Researcher: The target is UPF0102 protein CO170_02290, from unclassified Candidatus Absconditabacteria.

Target sequence: MNNYLKEIGKLAEELVADHYKRNGHTILERNFTIRGGELDIVAENTDELIFVEVKAVHHTDDLHNYITPTKLSALKKTIEYYLRRHPTRKPIRLDIAFVKGNIIFDIYRNVTNN

Starting binder: MESLERVARYFSPRNRRQLEEVVEIAERDPERAWDIYAEVYKRVKKEGLEGEAAREIRKYLKALHIRLIRLLFRGIQ

Modeller: Every structure and binding effect here is computed, not measured.

Researcher: In the binder, A38 in helix 3 touches target H64, K62 in helix 4 forms a salt bridge with target D106 and touches Y108, and loop residue G75 has no steady partner. What happens to affinity with A38→N, K62→Q and G75→E?

Modeller: Predicted affinity falls, and no reliable pose emerges. Glutamine lacks the charge for that salt bridge, though any of the substitutions could be responsible. The starting binder remains the reference.

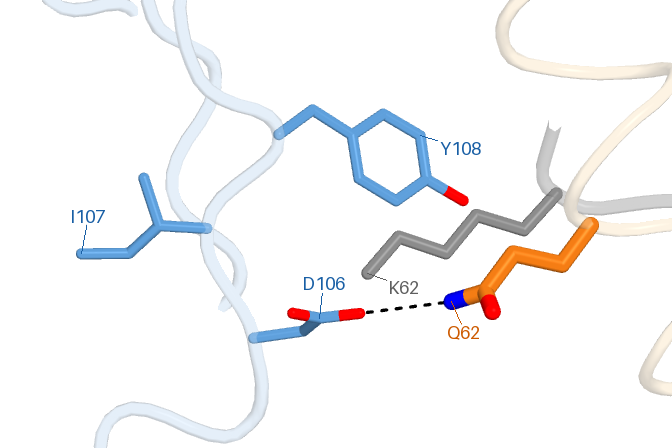
K62→Q near target D106 and Y108, with the old side chain gray, the new one orange and target residues blue. Only one of the repeated predictions is pictured each time, with dashes for its possible hydrogen bonds; some don't hold up in repeat predictions, and the text doesn't count them.

Researcher: W34 in helix 3 covers target I67, T68, P69 and L72, while I66 in helix 4 touches target Y108. Would you keep W34→F with I66→D?

Modeller: Drop it; predicted binding suffers, and the pose is uncertain. A smaller ring and a charge beside an aromatic residue could both cost hydrophobic contact.

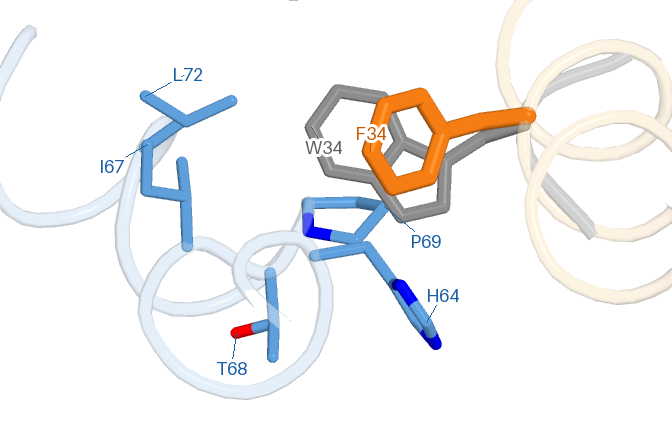
W34→F laid onto the earlier design's pose, near target I67, P69 and L72.

Researcher: In helix 4, I69 touches target I67, L72, Y108 and V111, and F73 touches target L72, L75, K76 and L94. Loop residue I76 meets target K76 and T112. Is binding better with I69→M, F73→L and I76→L?

Modeller: Yes, far better in the prediction, making this the reference. M69 additionally reaches target I96, L73 lies against target L72, V111 and T112, and L76 meets target K76, I79, E80 and I92. These side chains may fit the largely hydrophobic surface better, but their contributions can't be separated.

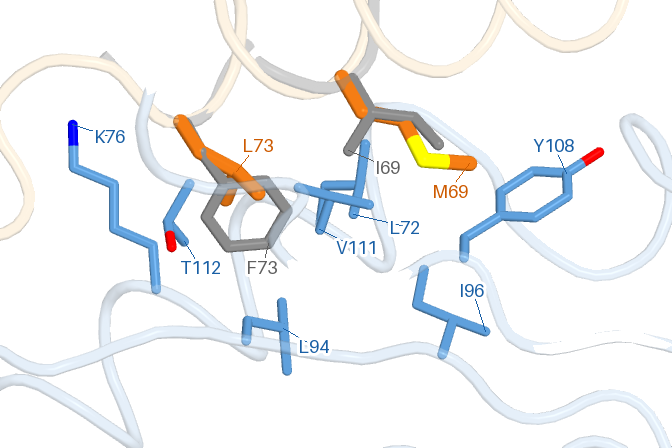
I69→M and F73→L near target L72, I96 and V111.

Researcher: In helix 3, Y41 hydrogen-bonds to target D61's backbone and touches D61, D62 and H64; K42 grazes target H64. Would Y41→I and K42→Y, plus L76→Y at target I79 and I92, be an upgrade?

Modeller: No, a predicted downgrade. I41 loses the hydrogen bond, and Y42 finds no steady partner. Y76 keeps its neighbours and bonds to target E80's backbone, apparently without compensating.

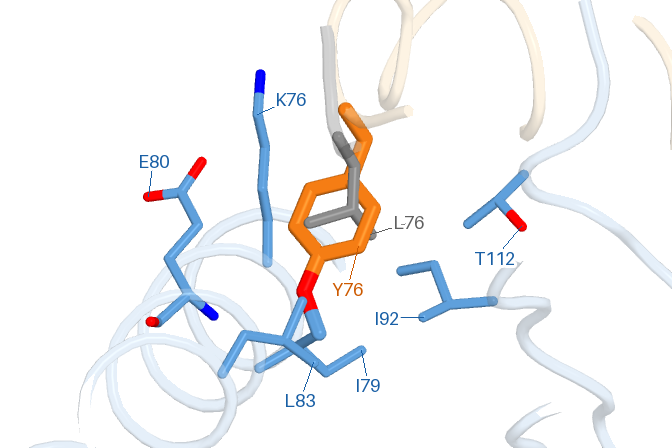
L76→Y near target K76, I79, E80 and I92.

Researcher: R70 in helix 4 hydrogen-bonds to the backbone of target N110, V111 and N113. How would binding shift with R70→L and, beside target D61, Y41→S?

Modeller: It would likely weaken. L70 only touches target N113, and S41 only bonds to target H64. Leucine's side chain cannot donate hydrogen bonds, and serine covers little surface.

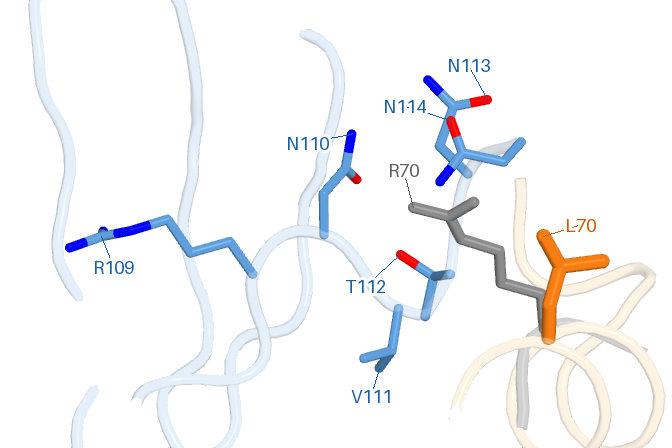
R70→L near target N110, V111 and N113.

Researcher: K62 pairs with target D106, and L73 touches target L72, V111 and T112. How does K62→L with L73→F stack up against the reference?

Modeller: Far behind in predicted binding, with no dependable pose. Removing the salt bridge and enlarging residue 73 are both plausible causes.

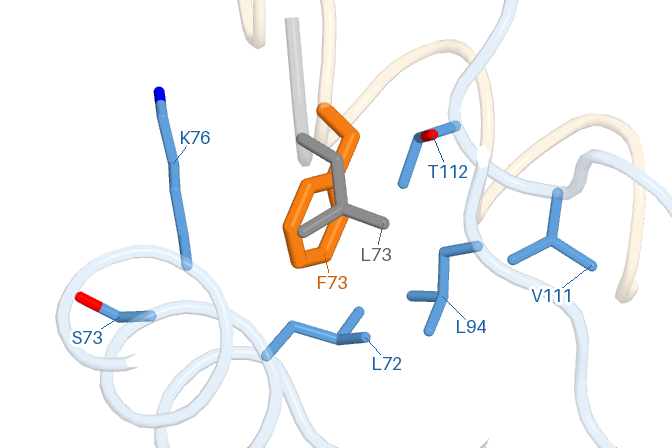
L73→F near target L72, K76 and V111.

Researcher: A38 grazes target H64, and loop residue R74 bonds through its backbone to target K76. What happens to affinity if A38→L and R74→L accompany L73→F?

Modeller: Predicted affinity falls sharply. L38 touches target H64, L74 loses the bond, and F73 trades target L72 and V111 for K76 and L94. The ring may fit this spot less well than leucine, though it never changes alone.

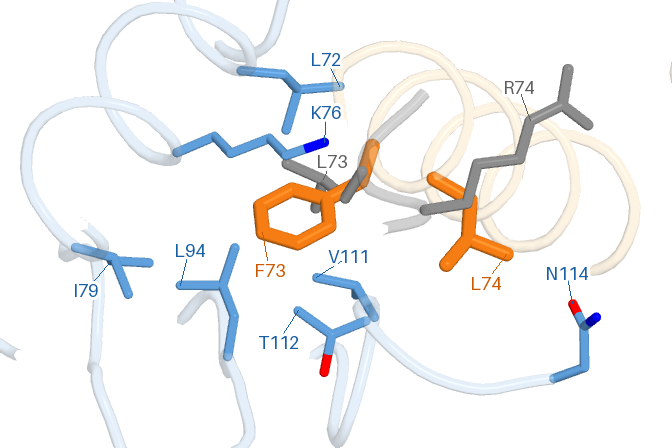
L73→F and R74→L near target L72, K76 and L94.

Researcher: H65 in helix 4 touches target H64 and hydrogen-bonds to Y108. K42 and G75 graze target H64 and K76, respectively. Keep or drop K42→H, H65→Q and G75→P?

Modeller: Drop it; modelled binding suffers greatly. Q65 retains only target H64, while H42 and P75 make marginal contact. Losing the ring could loosen packing, and proline could constrain the loop.

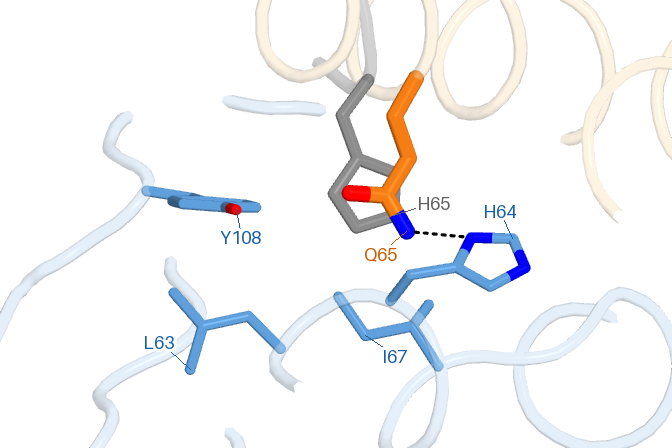
H65→Q near target H64 and Y108.

Researcher: L73 sits against target L72 and V111, and L76 against target I79 and I92. Is binding better with L73→A and L76→I?

Modeller: No, it is predicted to be far worse, with no trustworthy pose. Alanine may leave a gap, and isoleucine branches closer to the backbone, which could alter the loop's fit.

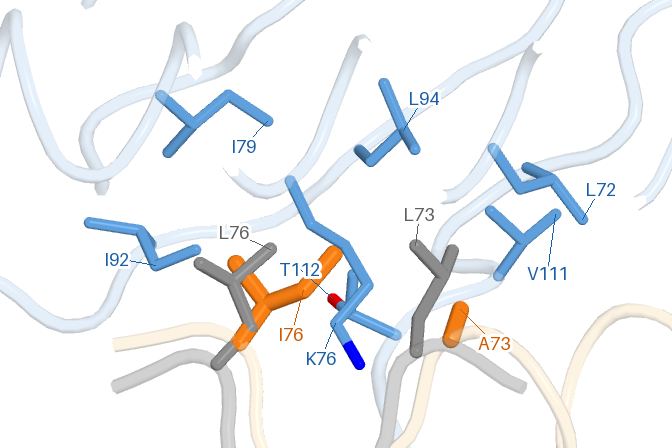
L76→I and L73→A near target L72, I79 and I92.

Researcher: W34 covers target I67, P69 and L72, Y41 bonds to target D61, and terminal Q77 bonds to target I92's backbone. Would W34→Y, Y41→R and Q77→H be an upgrade?

Modeller: More of a wash in the prediction, so the reference stays. Y34 bonds to the backbone of target H64 and I67, R41 preserves the D61 bond, and H77 has no steady contact. New hydrogen bonds may offset lost contacts.

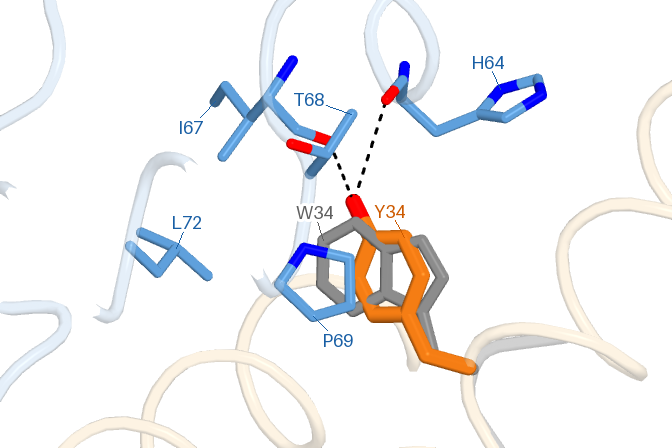
W34→Y near target H64, I67 and P69.

Researcher: R70 grips target N110 through N113, and L76 contacts target I79 and I92. How would binding shift with R70→N and L76→A?

Modeller: It would probably weaken. N70 still bonds to the target backbone, at V111, T112 and N114, but A76 touches only target S73. Losing leucine's hydrophobic packing may matter.

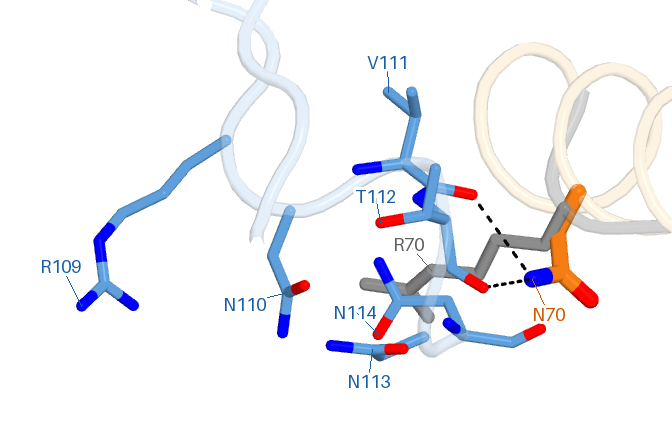
R70→N near target V111, T112 and N114.

Researcher: Y41 lies along target D61, D62 and H64, I66 touches target Y108 and V111, and R74 bonds to target K76. How do Y41→W, I66→T and R74→F compare with the reference?

Modeller: Far behind, as modelled, and the pose is unresolved. Threonine offers less hydrophobic surface, but no contacts are available to identify the cause.

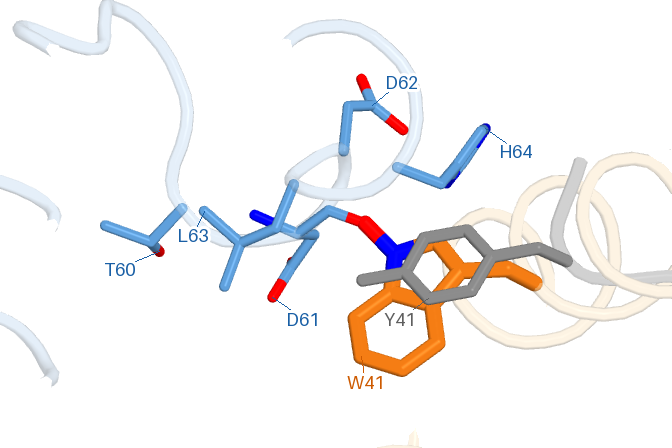
Y41→W near target D61, D62 and H64.

Researcher: K45 in helix 3 forms salt bridges with target D61 and D62, and H65 contacts target H64 and Y108. What happens to affinity with K45→R and H65→F?

Modeller: Predicted affinity rises, and this becomes the reference. R45 keeps the bridge to target D62, while F65 nestles against target H64 and I67. Binder Y37 and Y41 also gain hydrogen bonds around target H64. A nonpolar ring may suit this patch, though arginine could share the credit.

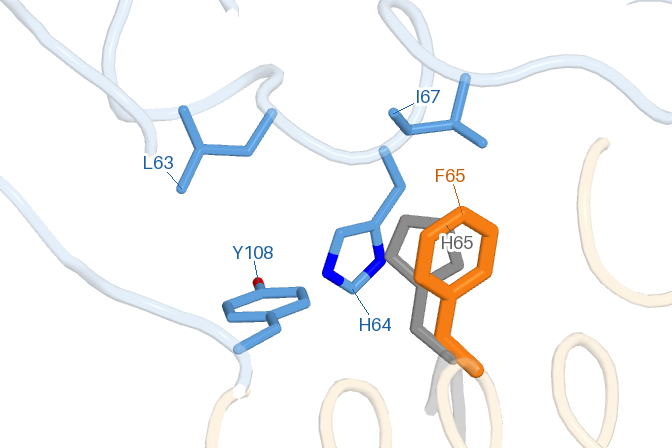
H65→F near target H64, I67 and Y108.

Researcher: Y41 now bonds to the backbone of target L63 and H64, and L61 in helix 4 grazes target H64. Would you keep Y41→Q with L61→H?

Modeller: Drop it; predicted binding suffers. Q41 bonds to target D61 instead and covers less of the target, while H61 has no steady partner. Reduced packing may outweigh the replacement bond.

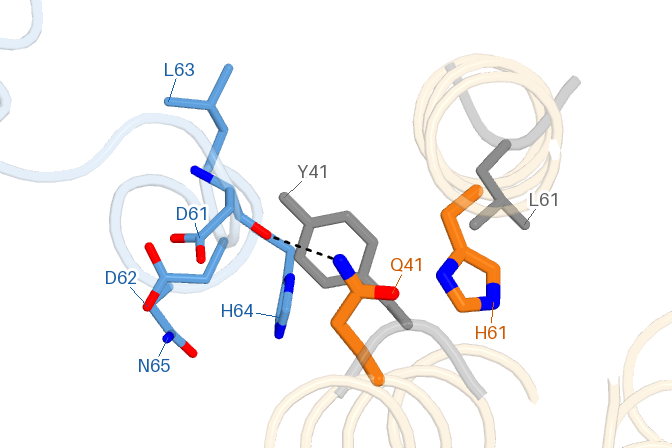
Y41→Q and L61→H near target D61, L63 and H64.

Researcher: M69 touches target I67, L72, I96 and V111. Is binding better with M69→L and, at the edge of target H64, L61→A?

Modeller: No, far worse in the model. L69 loses target I67, A61 makes no steady contact, and binder Y41 loses its bonds to the target backbone. Methionine's unbranched reach may matter, or alanine may disturb the binder's own packing.

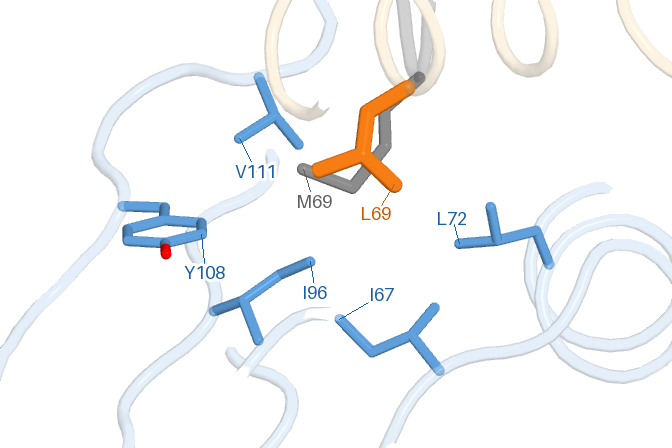
M69→L near target I67, L72, I96 and V111.

Researcher: R45 pairs with target D62, M69 sits among hydrophobic target residues, and L76 touches target I79, E80 and I92. Would R45→K, M69→D and L76→F be an upgrade?

Modeller: No, a large predicted downgrade, without a convincing pose. Burying aspartate's charge is a likely cost, though it isn't isolated.

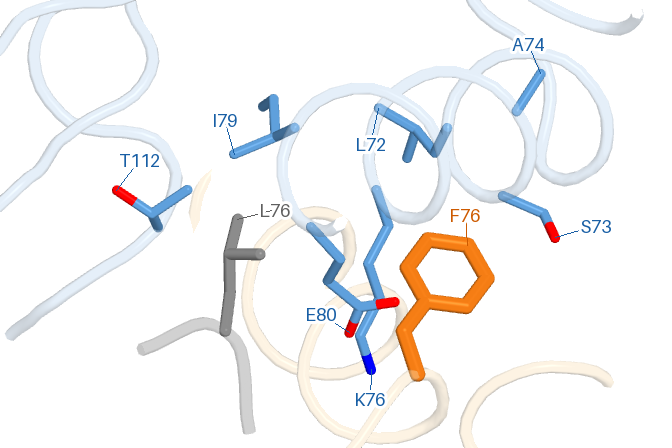
L76→F laid onto the earlier design's pose, near target K76, I79 and E80.

Researcher: F65 touches target H64 and I67, and L76 rests on target I79 and I92. How would binding shift with F65→W and L76→K?

Modeller: It would likely weaken greatly. W65 reaches more target residues, but binder W34 loses target I67, T68 and L72. K76 keeps only a backbone bond to the target's own K76. The larger ring may displace its neighbours, and lysine gives up hydrophobic packing.

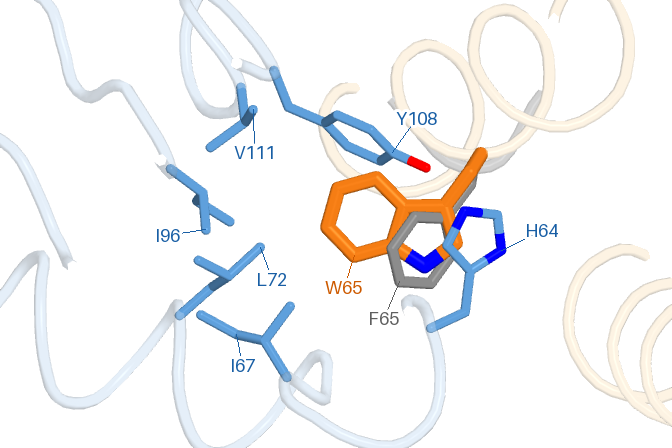
F65→W near target I67, L72, I96 and Y108.

Researcher: R45 pairs with target D62, R70 bonds to target N110 and N113, and binder L72 in helix 4 touches target P69 and L72. How do R45→M, R70→Y and L72→N stack up?

Modeller: Behind the reference in predicted binding. M45 loses the salt bridge, Y70 merely touches target T112, and N72 loses target P69 while gaining a backbone bond to K76. Losing both arginines' polar interactions could explain it.

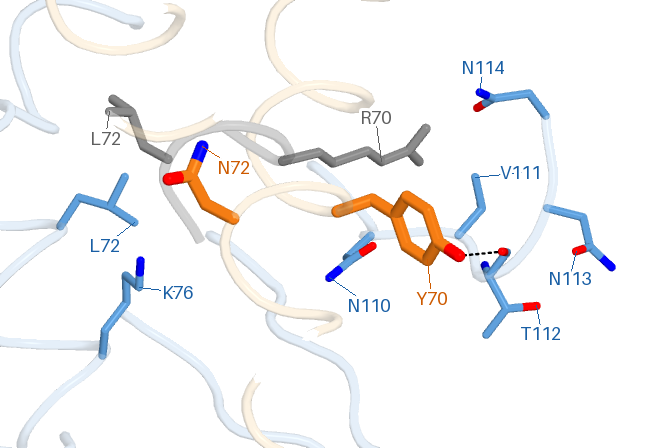
R70→Y and L72→N near target L72, K76 and T112.

Researcher: Binder L72 contacts target P69, R74 bonds to target K76, and L76 touches target I79, E80 and I92. What happens to affinity with L72→Y, R74→F and L76→V?

Modeller: Predicted affinity drops steeply. Y72 trades target P69 for S73, F74 touches target I92, and V76 has no steady partner. Binder W34 also loses contacts, suggesting that the binder sits differently.

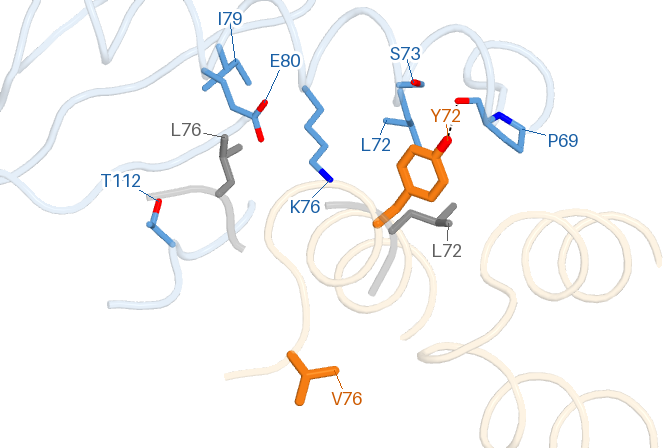
L72→Y and L76→V near target P69, L72 and I79.

Researcher: Which design is best overall?

Modeller: The one carrying K45→R, H65→F, I69→M, F73→L and I76→L. It has a confidently modelled interface and is predicted to bind far better than the start.

Final binder: MESLERVARYFSPRNRRQLEEVVEIAERDPERAWDIYAEVYKRVRKEGLEGEAAREIRKYLKALFIRLMRLLLRGLQ

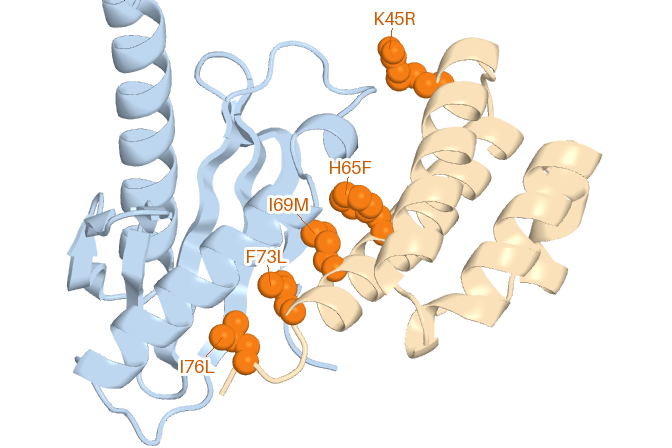
The whole final complex, with the target pale blue, the binder pale orange and side chains differing from the start as orange spheres.

Researcher: What does this target want from a binder?

Modeller: The predictions favor a closely fitted hydrophobic centre: binder W34, F65, I66, M69, L72 and L73 against target I67, P69, L72, I96, Y108 and V111, with L76 reaching target I79 and I92.

Around it, they favor positive charges at binder 45 and 62, facing target D62 and D106, and long hydrogen-bond donors at 41 and 70 for the target's exposed backbone. Tyrosine at 34 with arginine at 41 appears tolerable.

They disfavor aspartate at 66 or 69, replacing the leucines at 73 and 76, and extra bulk at 65 or 72. Because substitutions always come in groups, each single-position preference remains an inference.